Student: An aspartate sits where an acidic helix meets a hydrophobic patch on our target, an HNH nuclease domain-containing protein from Vibrio parahaemolyticus.

The target sequence: MRWEHNKAHSYRLAKNIIKKTGQCRPKNVAAHHIVSWKDIRAAKSRMRLSAFRIDIDSAENGVFLPRWNKHVPHSQMVQAYSHSCIHTSFYYLNVEHLLENTIAQDADREDIVEVLEDIGDDLKMGIFPITRKIRANEIAV

The starting antibody Fv: VH: QVQLQESGPELVKPGASVKISCKASGYTYFFDKDSWVKQSNGKSLEWIGIILSFADRTNYNQKFKGKATLTVDQASSTAYMQLNSLTSEDSAVYYCVRRINQSRRRAYWGQGTTLTVSS VL: DIVLTQSPSSIYASLGERVTLTCKASQDIGNYLNWFQQKPGKSPKTLIYRASNLADGVPSRFSGGGSGQDYSLTISSLEFEDIGIYYCLQIDVVPLTFGGGTRLEIK

Tutor: That is Asp122. Target residues go unprefixed, while H: and L: mark the heavy and light chains, each numbered sequentially. All structures and binding effects here are computed, not measured.

Student: H:Phe31 rests on Leu98 and Ile134; L:Gly30 grazes Thr21. If built, would the H:F31Y, L:G30Y variant outbind the start?

Tutor: Most likely, yes; it becomes the running best. H:Tyr31 keeps that packing, adds Phe128 and Pro129, and hydrogen-bonds to Asp122, apparently suiting both surfaces. L:Tyr30, covering Thr21 through Gln23, may contribute too.

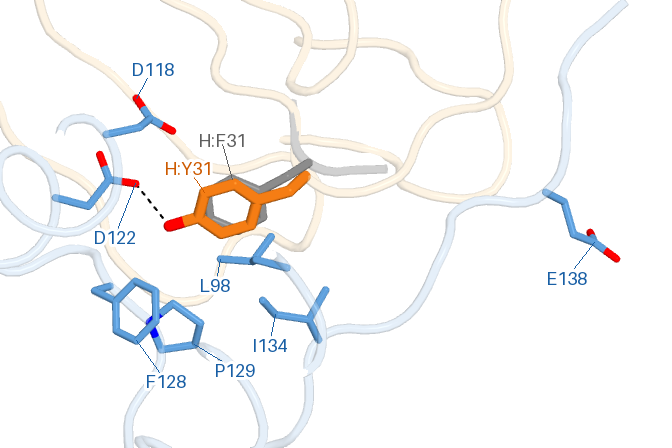
H:F31Y near Leu98 and Asp122, with the old side chain gray, the new orange and target residues blue. Throughout, dashed lines are the polar contacts of just the one model drawn; the text goes by what most predictions agree on, which may be fewer bonds.

Student: H:Tyr29 contacts Asn137, H:Tyr31 the patch, and H:Arg104 Asp111. Is the H:Y29F, H:Y31P, H:R104S variant stronger or weaker?

Tutor: Weaker, as modelled. The antibody shifts, moving H:Phe29 onto Thr102, Gln105 and Asp111. H:Pro31 retains only Leu98 and H:Ser104 loses the salt bridge, both plausible costs.

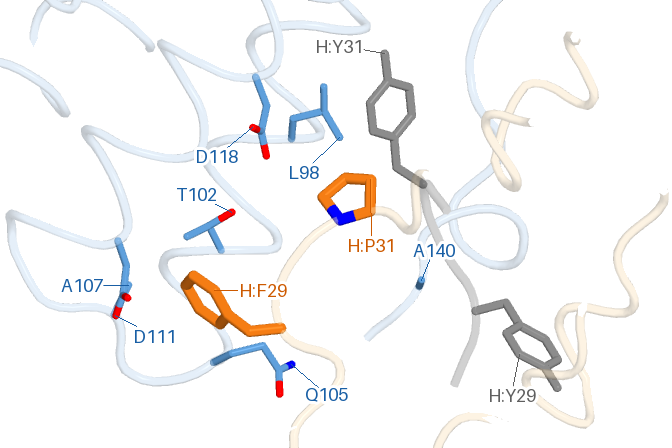
H:Y31P and H:Y29F with Leu98, Thr102 and Gln105.

Student: H:Thr28 touches Ile139; H:Arg99 pairs with Asp118. Should I expect H:T28E with H:R99P to boost binding?

Tutor: No, expect a steep decline. No reliable pose emerges; proline cannot form that salt bridge and may distort CDR-H3.

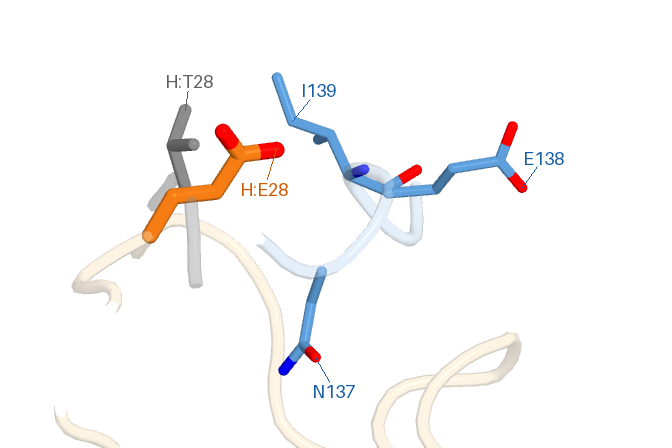
H:T28E, overlaid on the earlier pose, near Glu138 and Ile139.

Student: H:Tyr31 bonds to Asp122, H:Asp56 brushes Arg132, and L:Asp92 brushes Lys124. Predict how H:Y31M, H:D56I and L:D92G affect complex formation.

Tutor: It is predicted to be strongly disfavoured, with no dependable placement. Losing tyrosine's ring and hydroxyl is one suspect.

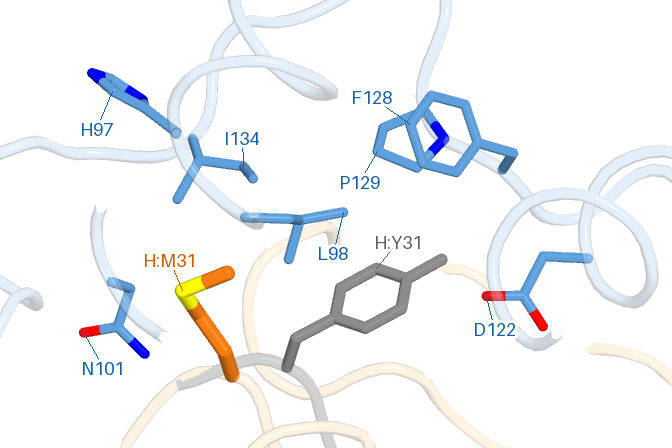
H:Y31M among Leu98, Asp122 and Phe128.

Student: H:Leu52 lies against Ile127 and Pro129, L:Tyr30 covers Thr21 through Gln23, and L:Tyr32 skims Asp121. Would H:L52K, L:Y30F and L:Y32F beat the running best?

Tutor: Probably not; they would fall far short. The docking is uncertain, perhaps because lysine brings charge onto a nonpolar surface.

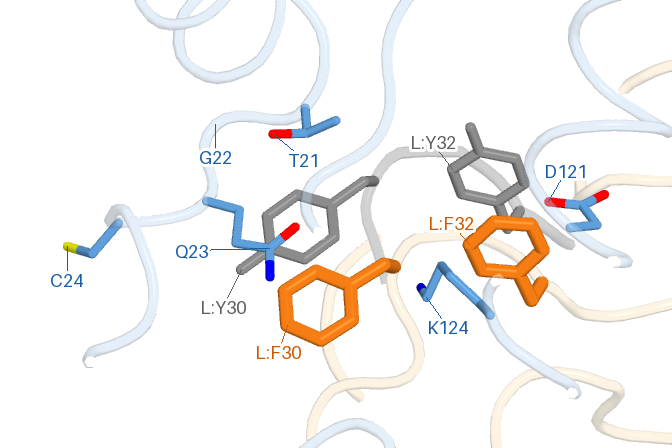
L:Y30F and L:Y32F with Thr21, Gln23 and Asp121.

Student: H:Phe30 nestles among residues including Leu98 and Asn101, H:Phe54 meets Pro129 and Ile134, and L:Tyr32 still skims Asp121. Is the H:F30Y, H:F54I, L:Y32R variant stronger or weaker?

Tutor: Stronger in prediction, so all three carry forward. L:Arg32 forms a salt bridge with Asp121, despite nearby Lys124. That may explain the gain, since H:Tyr30 makes only light contact and H:Ile54 keeps just Ile134.

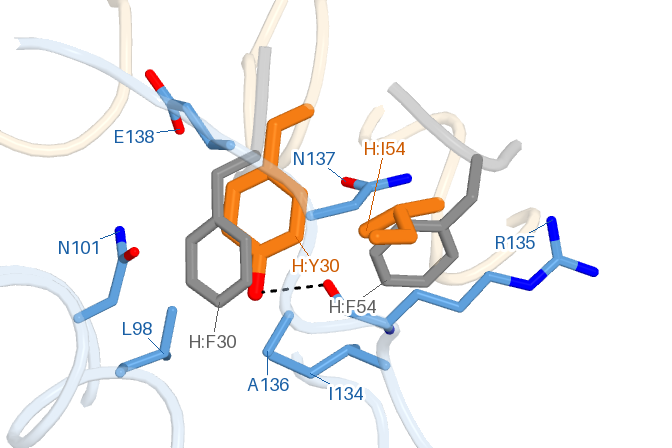
H:F30Y and H:F54I around Asn101 and Ile134.

Student: H:Tyr31 bonds to Asp122, H:Ile50 contacts Met125 and Ile127, and H:Ala55 meets Pro129. Should H:Y31F, H:I50V and H:A55T boost binding?

Tutor: No, expect a decline. H:Phe31 packs similarly but loses the Asp122 bond, and the shorter H:Val50 hardly reaches its partners. These losses seem to outweigh H:Thr55's bond to the Ile127 backbone.

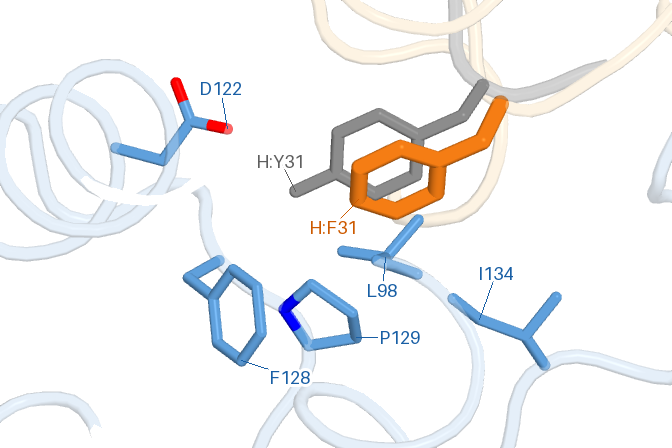
H:Y31F beside Asp122 and Phe128.

Student: H:Tyr31 occupies the patch; L:Tyr30 touches Thr21 and Gln23. Predict complex formation with H:Y31D and L:Y30L.

Tutor: It is predicted to be disfavoured. The pose moves, H:Asp31 bonds to the Arg135 backbone, and L:Leu30 keeps only Thr21. Aspartate probably suits neither the hydrophobic patch nor Asp122.

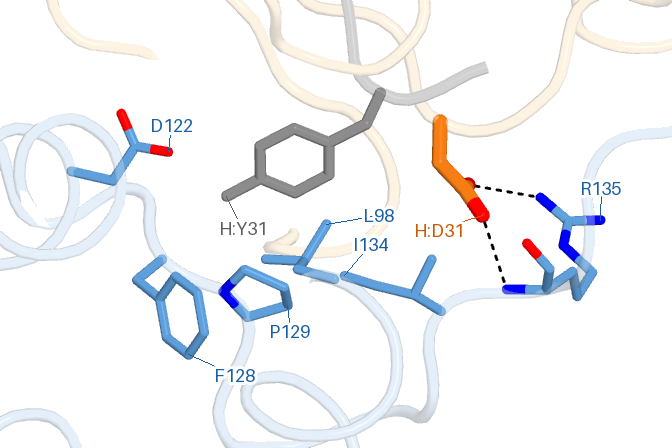
H:Y31D with Leu98, Asp122 and Arg135.

Student: H:Arg57 contacts Tyr81, Gly126 and Ile127, H:Gln102 bonds to Gln105, and L:Tyr30 touches Thr21 and Gln23. Would H:R57L, H:Q102P and L:Y30G beat the running best?

Tutor: Most likely, yes, and they are kept. H:Leu57 settles on Ile127 and Pro129, and H:Pro102 on Thr102 and Gln105, suggesting useful nonpolar packing. L:Gly30 makes little contact, but L:Asp28 and L:Asp92 now bond to Gln23.

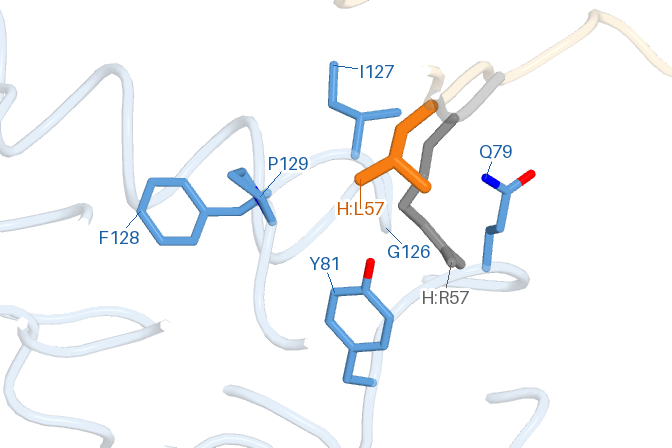
H:R57L near Tyr81, Ile127 and Pro129.

Student: H:Thr28 grazes Asn137 and Glu138, H:Leu52 meets Ile127 and Pro129, and L:Gly30 brushes Thr21 and Gln23. Is the H:T28E, H:L52W, L:G30D variant stronger or weaker?

Tutor: Much weaker, as computed. H:Glu28 finds no stable partner, and L:Asp30 meets Lys20 and Thr21. H:Trp52 spreads onto Leu98 and Phe128, possibly crowding H:Tyr31, which loses its Asp122 bond.

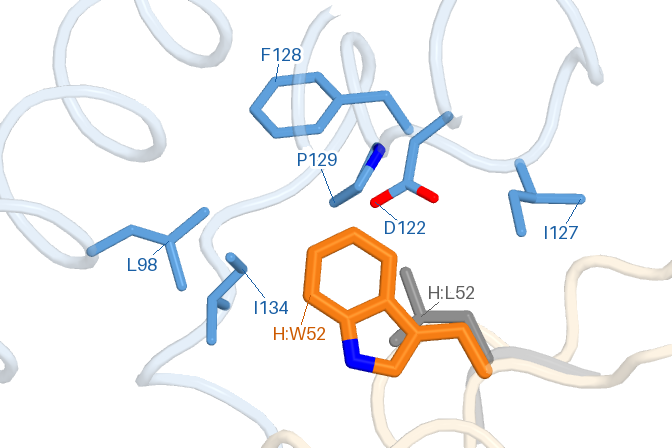
H:L52W among Leu98, Phe128 and Pro129.

Student: H:Asn101 bonds to the target's Asn101; L:Arg50 pairs with Glu117 and Asp121. Should H:N101T with L:R50E boost binding?

Tutor: Yes, a boost is predicted, giving a new running best. H:Thr101 lies against Glu114 and Val115 and bonds to Asp118, while H:Tyr31 gains contacts on that helix. This closer fit may outweigh L:Glu50's lost salt bridges and repulsion from Glu117.

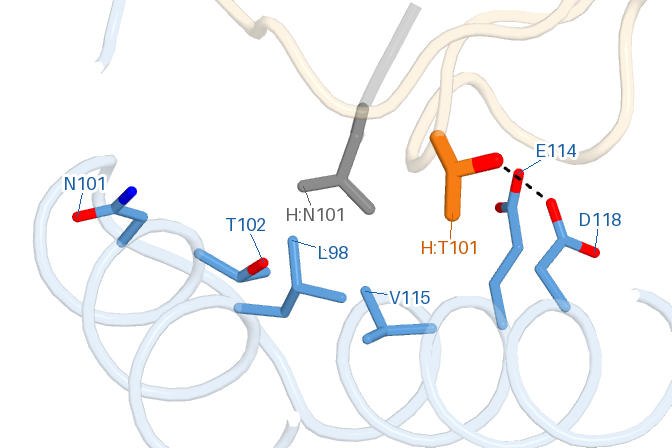
H:N101T beside Glu114, Val115 and Asp118.

Student: H:Tyr27 touches Ala140, H:Ser103 and H:Arg105 bond to Glu114, and that arginine also pairs with Glu117. Predict complex formation with H:Y27N, H:S103Q and H:R105F.

Tutor: It is predicted to be about unchanged, so the running best stands. The Ala140 and Glu117 contacts go, but both Glu114 bonds survive, presumably because they use the antibody's backbone.

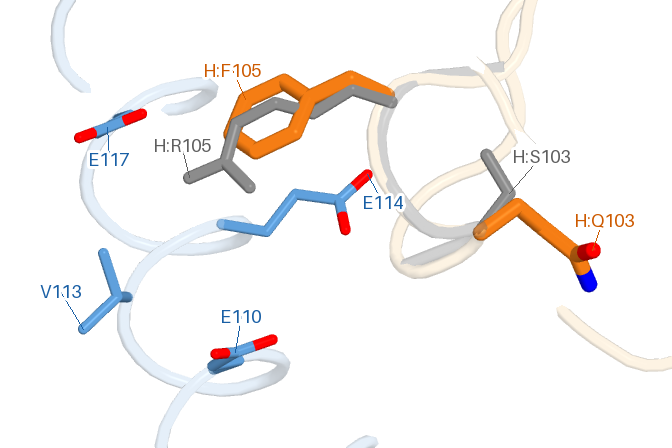
H:R105F and H:S103Q near Glu114 and Glu117.

Student: H:Asn59 contacts Gln79 and Met125; H:Arg104 pairs with Asp108 and Asp111. Would H:N59W with H:R104E beat the running best?

Tutor: Probably not; they would fall far short. The antibody repositions, with H:Trp59 on Ile127 and H:Glu104 near Glu114. Reversing a charge against this acidic surface likely hurts.

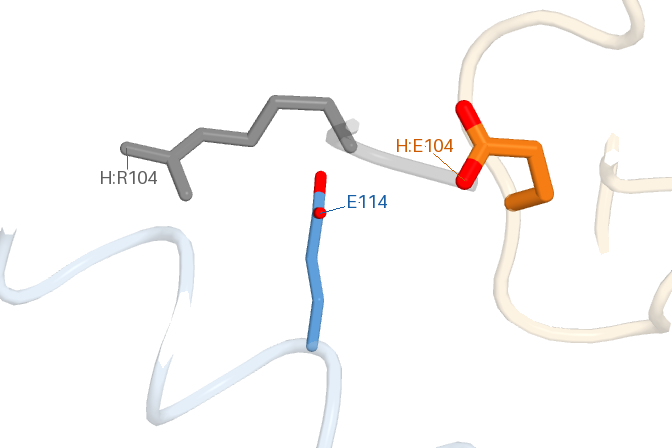
H:R104E near Glu114, with the old binder overlaid on the new pose.

Student: H:Tyr31 now bonds to Asp122 and the Asp118 and Ile119 backbones, and H:Asn59 to the Met125 backbone. Is the H:Y31F, H:N59D variant stronger or weaker?

Tutor: Far weaker in prediction, with no trustworthy pose. Phenylalanine lacks the bonding hydroxyl, though the added negative charge could also matter.

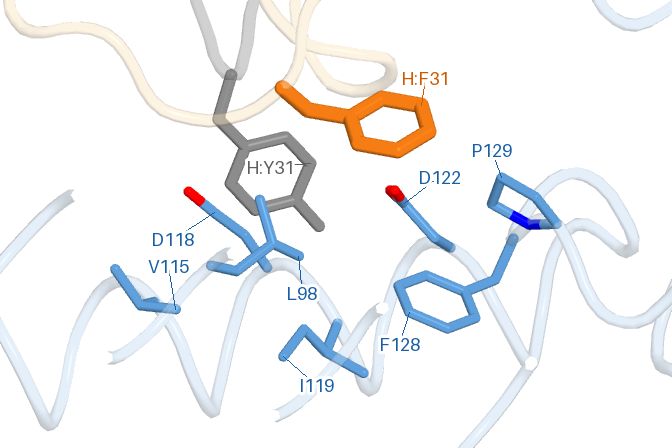
H:Y31F with Asp118, Ile119 and Asp122.

Student: H:Tyr30 bonds to His97 and Asn101, and H:Thr58's backbone to Gln79. Should H:Y30F with H:T58A boost binding?

Tutor: No, expect no real change; neither is kept. H:Ala58 grazes Ile127, while H:Phe30 packs against Leu98, Asn101 and Ile134, perhaps offsetting the lost bonds.

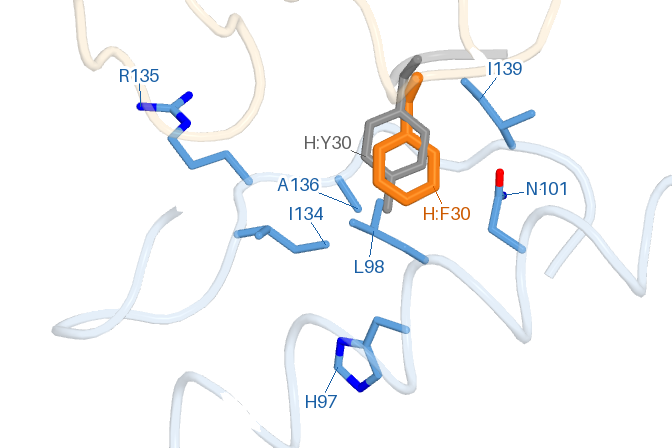
H:Y30F near His97, Leu98 and Asn101.

Student: H:Tyr31 sits against Leu98 and the acidic helix, and H:Leu52 against Ile127. Predict complex formation with H:Y31I and H:L52D.

Tutor: It is predicted to be heavily disfavoured, without a convincing pose. Removing tyrosine's hydrogen bonds and putting charge beside Ile127 could each be responsible.

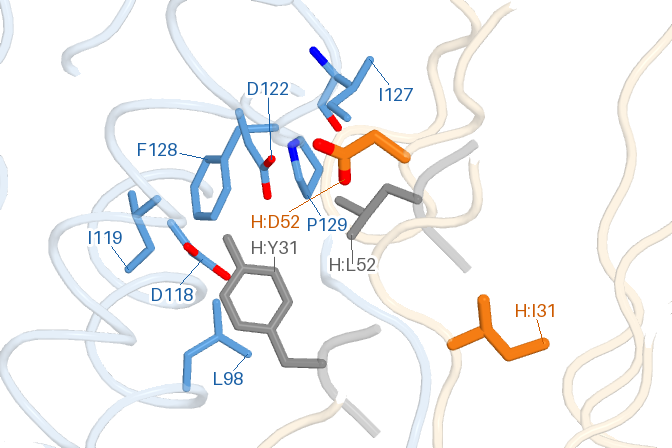
H:Y31I and H:L52D, overlaid on the earlier pose, near Asp122 and Ile127.

Student: H:Tyr27 touches Ala140, H:Tyr30 bonds to His97 and Asn101, and H:Tyr31 to Asp122. Would H:Y27W, H:Y30Q and H:Y31D beat the running best?

Tutor: Probably not; they would trail badly. H:Trp27 skims Gln105, H:Gln30 bonds to it, and H:Asp31 retains only Leu98. CDR-H1 seems to lose much of its hold on the acidic helix.

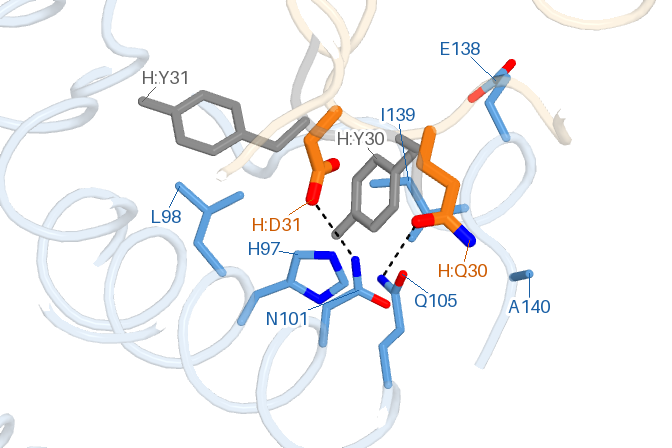
H:Y31D and H:Y30Q with Leu98 and Gln105.

Student: Which design is best overall?

Tutor: The one carrying H:F30Y, H:F31Y, H:F54I, H:R57L, H:N101T, H:Q102P, L:Y32R and L:R50E. Its interface is confidently modelled, and it is predicted to bind far better than the start.

Its sequence: VH: QVQLQESGPELVKPGASVKISCKASGYTYYYDKDSWVKQSNGKSLEWIGIILSIADLTNYNQKFKGKATLTVDQASSTAYMQLNSLTSEDSAVYYCVRRITPSRRRAYWGQGTTLTVSS VL: DIVLTQSPSSIYASLGERVTLTCKASQDIGNRLNWFQQKPGKSPKTLIYEASNLADGVPSRFSGGGSGQDYSLTISSLEFEDIGIYYCLQIDVVPLTFGGGTRLEIK

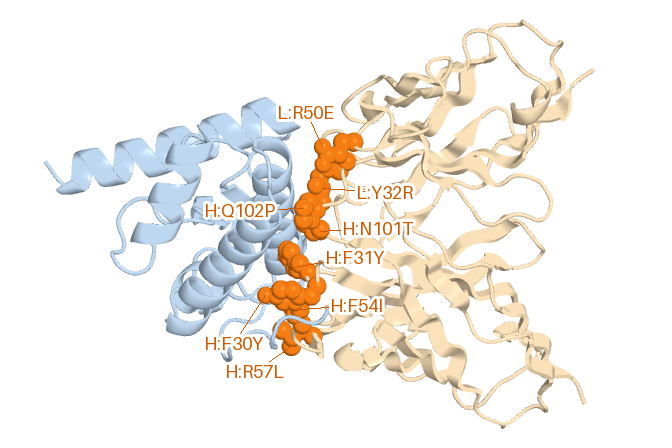
The final complex, with the target pale blue, the binder pale orange and mutated side chains as orange spheres.

Student: What does this target want from a binder?

Tutor: The mutations come in groups, so individual roles remain inferences. The predictions favour tyrosine at H:31, whose ring packs against Leu98 while its hydroxyl reaches Asp122; every variant replacing it fares worse. They also favour medium-sized aliphatic side chains at H:50, H:52, H:54 and H:57, covering Met125, Ile127, Pro129 and Ile134.

Along the acidic stretch from Asp108 to Asp122, the favoured design places positive charges at H:Lys33, H:Arg99, H:Arg104 and L:Arg32, with a compact H:Thr101 bonding to Asp118. Not every salt bridge appears necessary, since variants giving up those to Glu117 hold level or improve. H:30 seems to accept either tyrosine or phenylalanine.

The predictions argue against charge or great bulk at H:52, proline at H:99, and acidic residues at H:31 or H:104.